The target is an acyl carrier protein from Chitinophaga: MKNPIESTVINAISNSIDVPESSITAERTLNDLGFNSILAVQLFSKLQTQLGVETAPEELFQMSTVGEIVDYFENKAK

The starting binder is a nanobody, numbered sequentially along its chain: EVQLLESGGGLVQPGGSLRLSCAASGRTLSTYNIGWFRQAPGKGREFVATISGDGSEIYYGDSVKGRFTISRDNSKNTAYLQMNSLRAEDTAVYYCAALDAGVPIFFIRLFTDYWGQGTQVTVSS

All structures and effects on binding described here are computed, and none has been measured experimentally.

## Round 1

One would expect the P104N/L110M/D113K variant to bind more tightly than the starting design, and it becomes the parent sequence. All three changes lie in CDR3. Like the leucine before it, M110 rests against the target's L30, F44 and M63, though it lets go of S64 and I69. A flexible methionine plausibly suits this greasy patch. Position 104 makes no lasting contact either way, and K113 gives up a hydrogen bond to target S37, so the source of the gain is unclear.

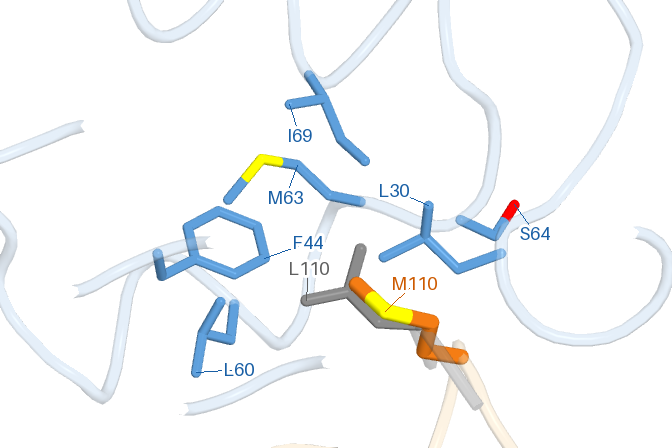
L110M beside target L30, F44 and M63, with the old side chain gray, the new one orange and target residues blue. The close-ups each come from a single predicted structure, whose polar contacts are dashed; a bond that most other predictions lack is treated as absent in the text.

## Round 2

With Y59F/T112V, predicted binding improves, and both changes carry forward. In CDR2, position 59 sheds its hydroxyl while keeping its ring against target F61, a nonpolar partner that may favor phenylalanine. CDR3 position 112 has no stable target contact before or after.

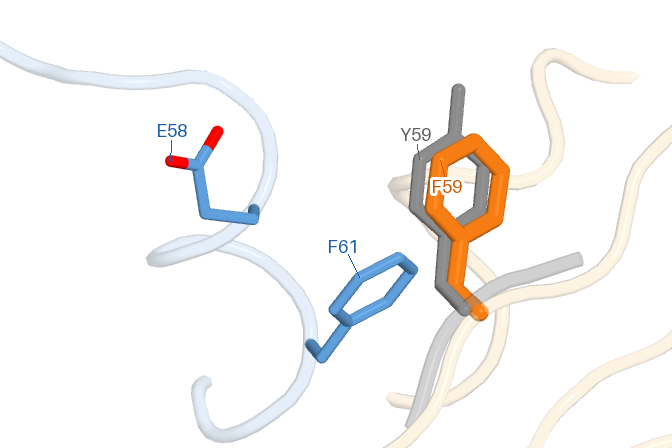
Y59F near target E58 and F61.

## Round 3

Carrying F59Y/R109L/M110L, the binder is predicted to be severely impaired, so the parent sequence stays. CDR3's R109 had hydrogen-bonded to target S64, which leucine's side chain cannot do, although it lies along F61 through S64. L110 loses methionine's contact with target F44, while Y59 still meets F61.

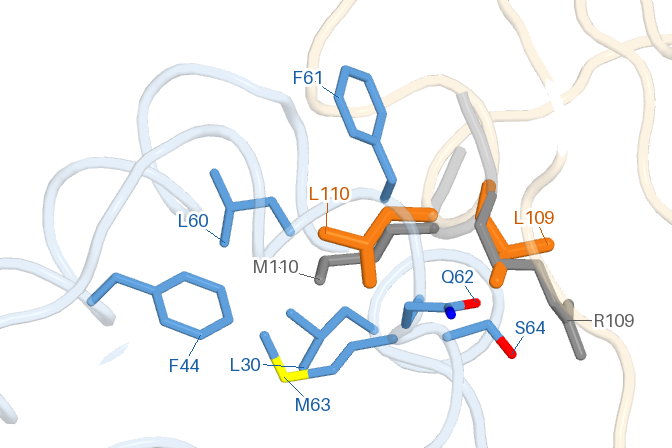
M110L and R109L near target F44 and L60 through S64.

## Round 4

The F59Y/N104P/M110L variant looks like a worse binder in the model and is dropped. Y59 keeps target F61, and P104 only grazes S37 and V41. L110 loses target F44 and M63, retaining L30 and adding S64. This hints that methionine fits better, but here and in round 3 its replacement comes with F59Y, so their effects cannot be separated.

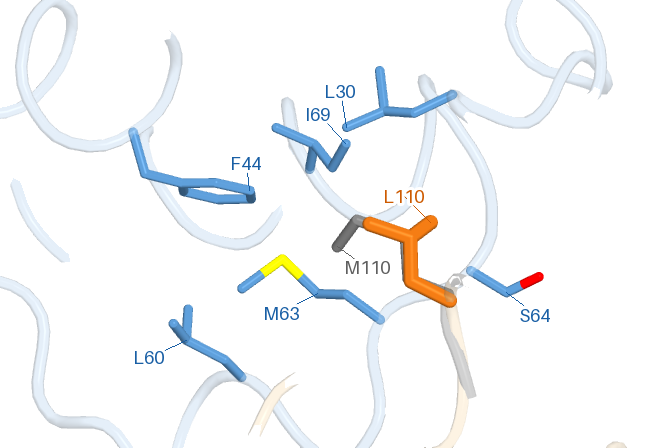
M110L among target L30, F44, M63 and S64.

## Round 5

One would expect L29I/I108F/R109V to tighten binding, and this variant becomes the parent sequence. V109 trades arginine's hydrogen bond to target S64 for a backbone-to-backbone bond with F61, and nestles against F61 and Q62. A compact, branched side chain may help the two backbones pair.

In CDR3, F108 touches target F61 more lightly than isoleucine did, while CDR1 position 29 stays off the interface. Elsewhere, binder framework residues F37 and R45 engage target Q62, and binder N104's backbone bonds to target S37.

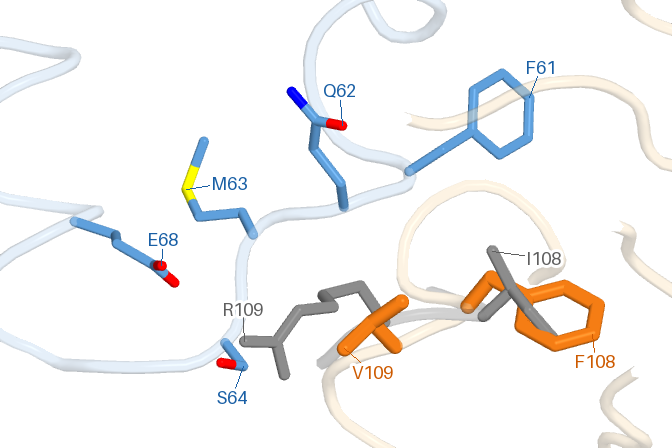
R109V and I108F beside target F61 through S64.

## Round 6

With F107Y/F111Q, predicted binding worsens sharply, and the changes are discarded. In the parent's CDR3, F107 covers the target's A40, V41, F44 and L60, while F111 lies against N31, F35, N36, S37 and A40. The variant cannot be placed reliably on the target. Adding a hydroxyl at a hydrophobic patch and removing a broad ring are both plausible causes.

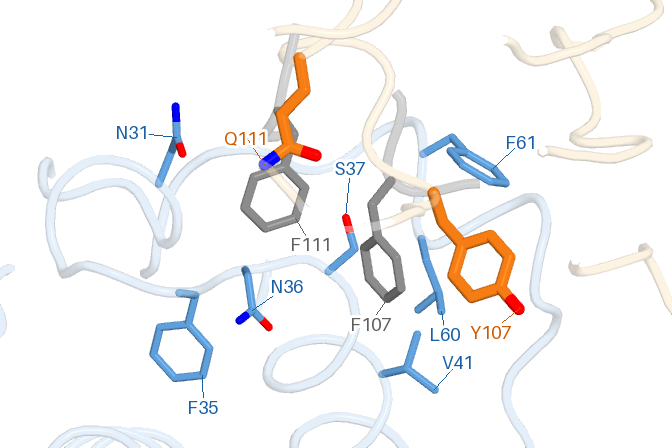
F107Y and F111Q near target F35, S37, V41 and L60.

## Round 7

Carrying T28S/L99Q/V103T, the binder is predicted to improve, giving a new parent sequence. Positions 28 in CDR1 and 99 in CDR3 make no persistent target contact, and T103 brushes target S37 as valine did, so their contacts do not explain the gain. The effect may be indirect: binder R45 now lies against target Q62 with rearranged hydrogen bonds, while binder F47 loses its bond to that residue.

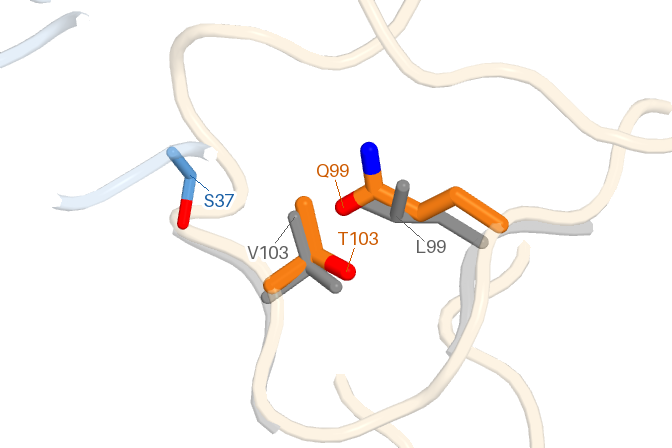
V103T and L99Q, shown with target S37.

## Round 8

The N104H/V109R variant looks like a much worse binder in the model and is set aside. H104 preserves asparagine's contacts with target S37 and V41. R109 keeps the backbone bond to target F61 but leans on Q62 and S64 instead of F61 and Q62. Binder R45 loses its hold on Q62, suggesting that the long arginine disturbs this arrangement.

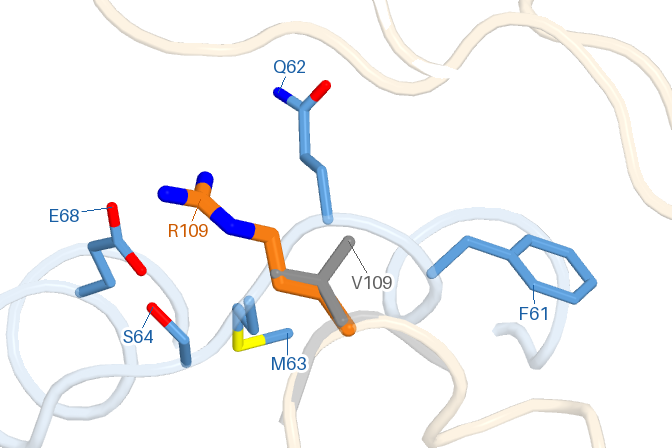
V109R near target F61, Q62, S64 and E68.

## Round 9

One would expect F59Y/N104D/V109A to weaken binding, so the parent sequence is retained. Y59 and D104 keep their predecessors' contacts. A109 still bonds to the backbone of target F61 but no longer nestles against that residue, perhaps because it is too short. Binder R45 again releases target Q62.

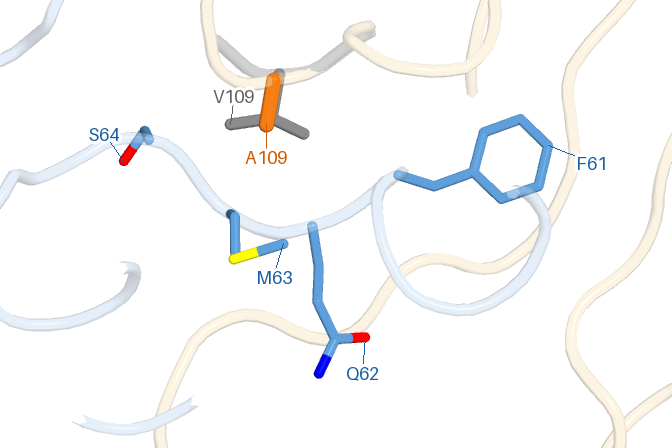
V109A beside target F61 and Q62.

## Round 10

With T103Q/V109T/F111S, predicted binding falls steeply, and the variant is rejected. No dependable bound arrangement emerges. Threonine keeps valine's shape but brings a hydroxyl toward target F61, and serine removes the ring that spanned target F35 through S37. Either could be costly, as could the longer glutamine at 103, where threonine only skimmed S37.

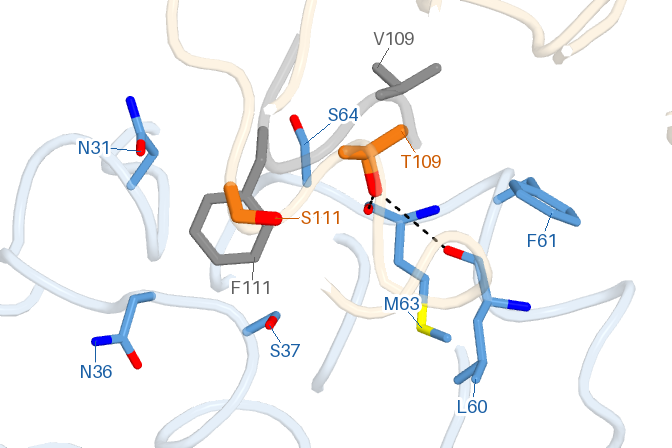
V109T and F111S near target N36, S37 and F61.

## Round 11

Carrying T103V/F108I/V109R, the binder is predicted to be greatly impaired, and the parent sequence stands. V103 still skims target S37, I108 sits more firmly against F61, and R109 forms a salt bridge with E68. However, position 109 loses its backbone pairing with target F61, and binder F37 and R45 lose contacts with Q62. An attractive charge pair apparently does not make up for these losses.

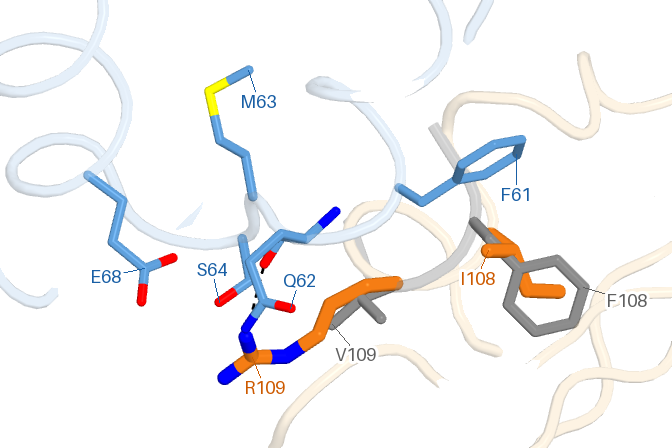
V109R and F108I near target F61, Q62 and E68.

## Round 12

The F106S/F107L/V109Y variant looks like a far poorer binder in the model and is not kept. In the parent, CDR3's F106 rests on target P57 and F61 and pairs with F61's backbone. The changes strip away this ring and F107's, which covered target V41 and L60, while adding bulk at 109. Lost hydrophobic coverage or crowding could explain why the model finds no convincing way to bind.

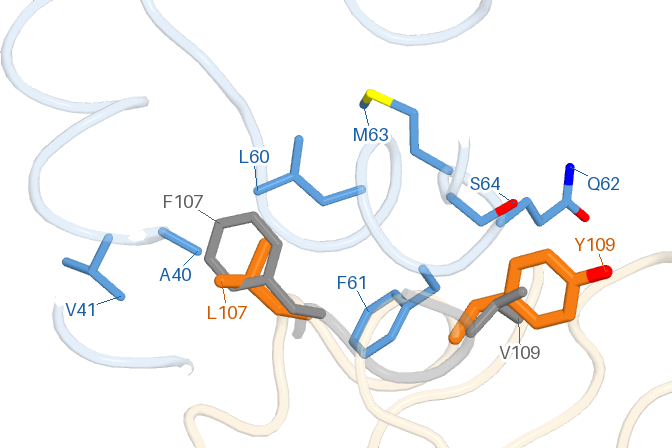
F107L and V109Y near target V41, L60 and F61.

## Round 13

One would expect F59Y/F108H/V109F to bind far more weakly, so the parent sequence remains. All three positions border target F61 in the parent, and the variant's placement is too uncertain to read contacts from. Phenylalanine may be too bulky for valine's place, though the more polar residues at 59 and 108 could also contribute.

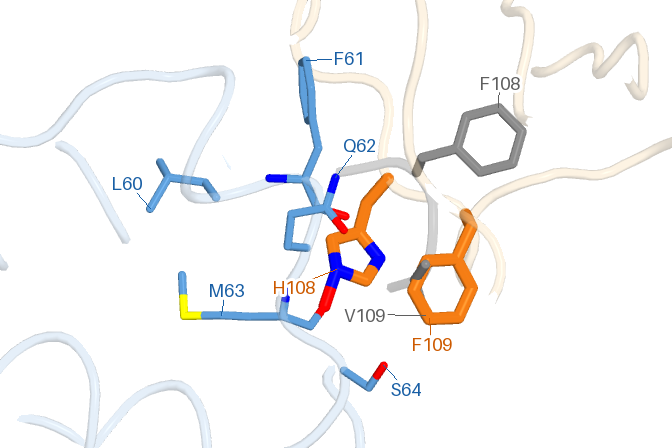
V109F and F108H beside target F61 and Q62.

## Round 14

With T50I/F108W/F111L, predicted binding deteriorates badly, and none of the changes carries forward. CDR2's T50 and CDR3's F108 both adjoin target F61, where larger residues might crowd. L111 stays hydrophobic but lacks the flat ring that lay across target F35 through S37. Without a trustworthy model of the complex, these explanations remain tentative.

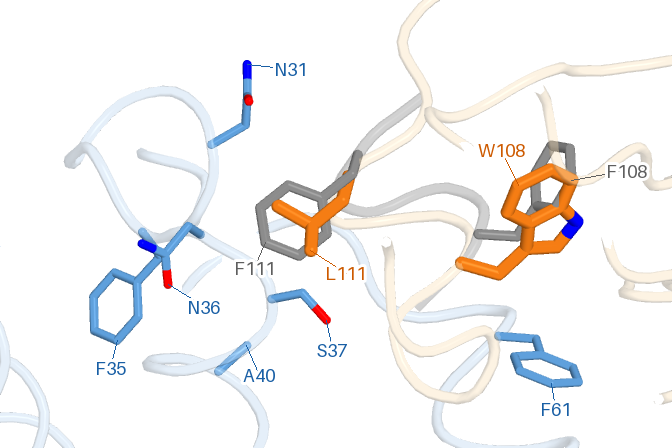
F111L and F108W near target F35, S37 and F61.

## Round 15

Carrying F106H/F108I/V109G, the binder is predicted to be much weaker and is passed over. H106 retains phenylalanine's contacts and adds target L60, while I108 sits closer against F61. Glycine has no side chain to offer target F61 and Q62, and its backbone bonds to S64 instead of F61. Binder F37 and R45 also lose Q62 contacts, consistent with valine supporting that region.

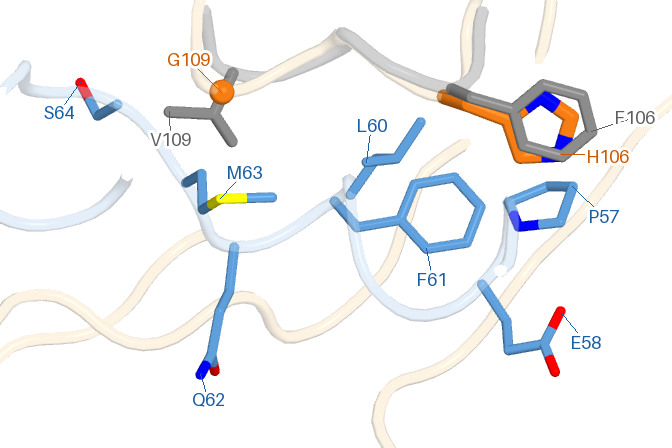
F106H and V109G near target P57, F61 and S64.

## Round 16

The F59I/I105L/F108L variant looks like a substantially worse binder in the model and is discarded. I59 still meets target F61, and CDR3 positions 105 and 108 still only graze it, so these contacts explain little. Losing two aromatic rings may matter. Binder D62 also comes near the like-charged target E58, and binder R45 loosens its hold on target Q62.

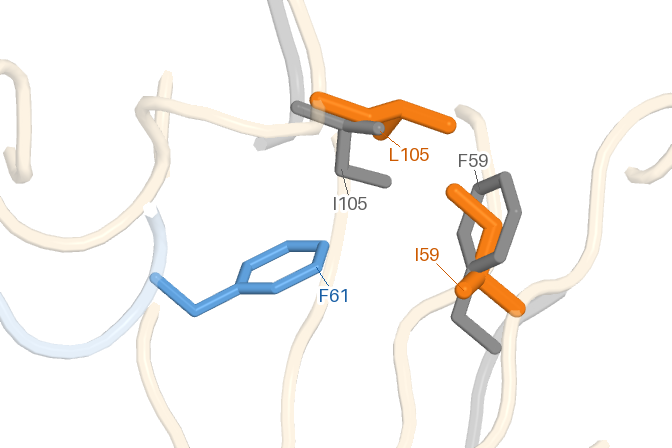
F59I and I105L around target F61.

## What the target wants

The best design comes from round 7 and is predicted to bind far better than the start. It carries T28S/L29I/Y59F/L99Q/V103T/P104N/I108F/R109V/L110M/T112V/D113K.

Its sequence is: EVQLLESGGGLVQPGGSLRLSCAASGRSISTYNIGWFRQAPGKGREFVATISGDGSEIFYGDSVKGRFTISRDNSKNTAYLQMNSLRAEDTAVYYCAAQDAGTNIFFFVMFVKYWGQGTQVTVSS

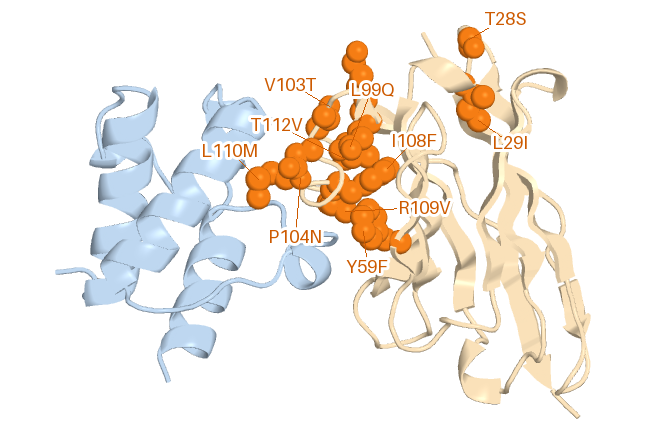
The final complex, with the target pale blue, the binder pale orange and side chains that differ from the start as orange spheres.

The predictions favor a largely hydrophobic CDR3 that pairs with the target's backbone, though every change was tried in combination and individual preferences are inferred. Target F61 is the hub, surrounded by binder F47, T50, F59, F106 and V109. Position 109 appears to need a compact, branched, nonpolar side chain, and 59 a phenylalanine.

Nearby, the models favor phenylalanine at 106 against target P57, at 107 over A40, V41, F44 and L60, and at 111 along N31 and F35 through S37. Flexible M110 covers target L30, M63 and I69 and pairs with M63's backbone. Binder N104 contributes a backbone bond to target S37, while framework F37 and R45 hold target Q62.

The predictions argue against replacing the phenylalanines at 106, 107 and 111, putting large, tiny or polar residues at 109, or gaining a salt bridge at the expense of backbone pairing and the contacts around target Q62.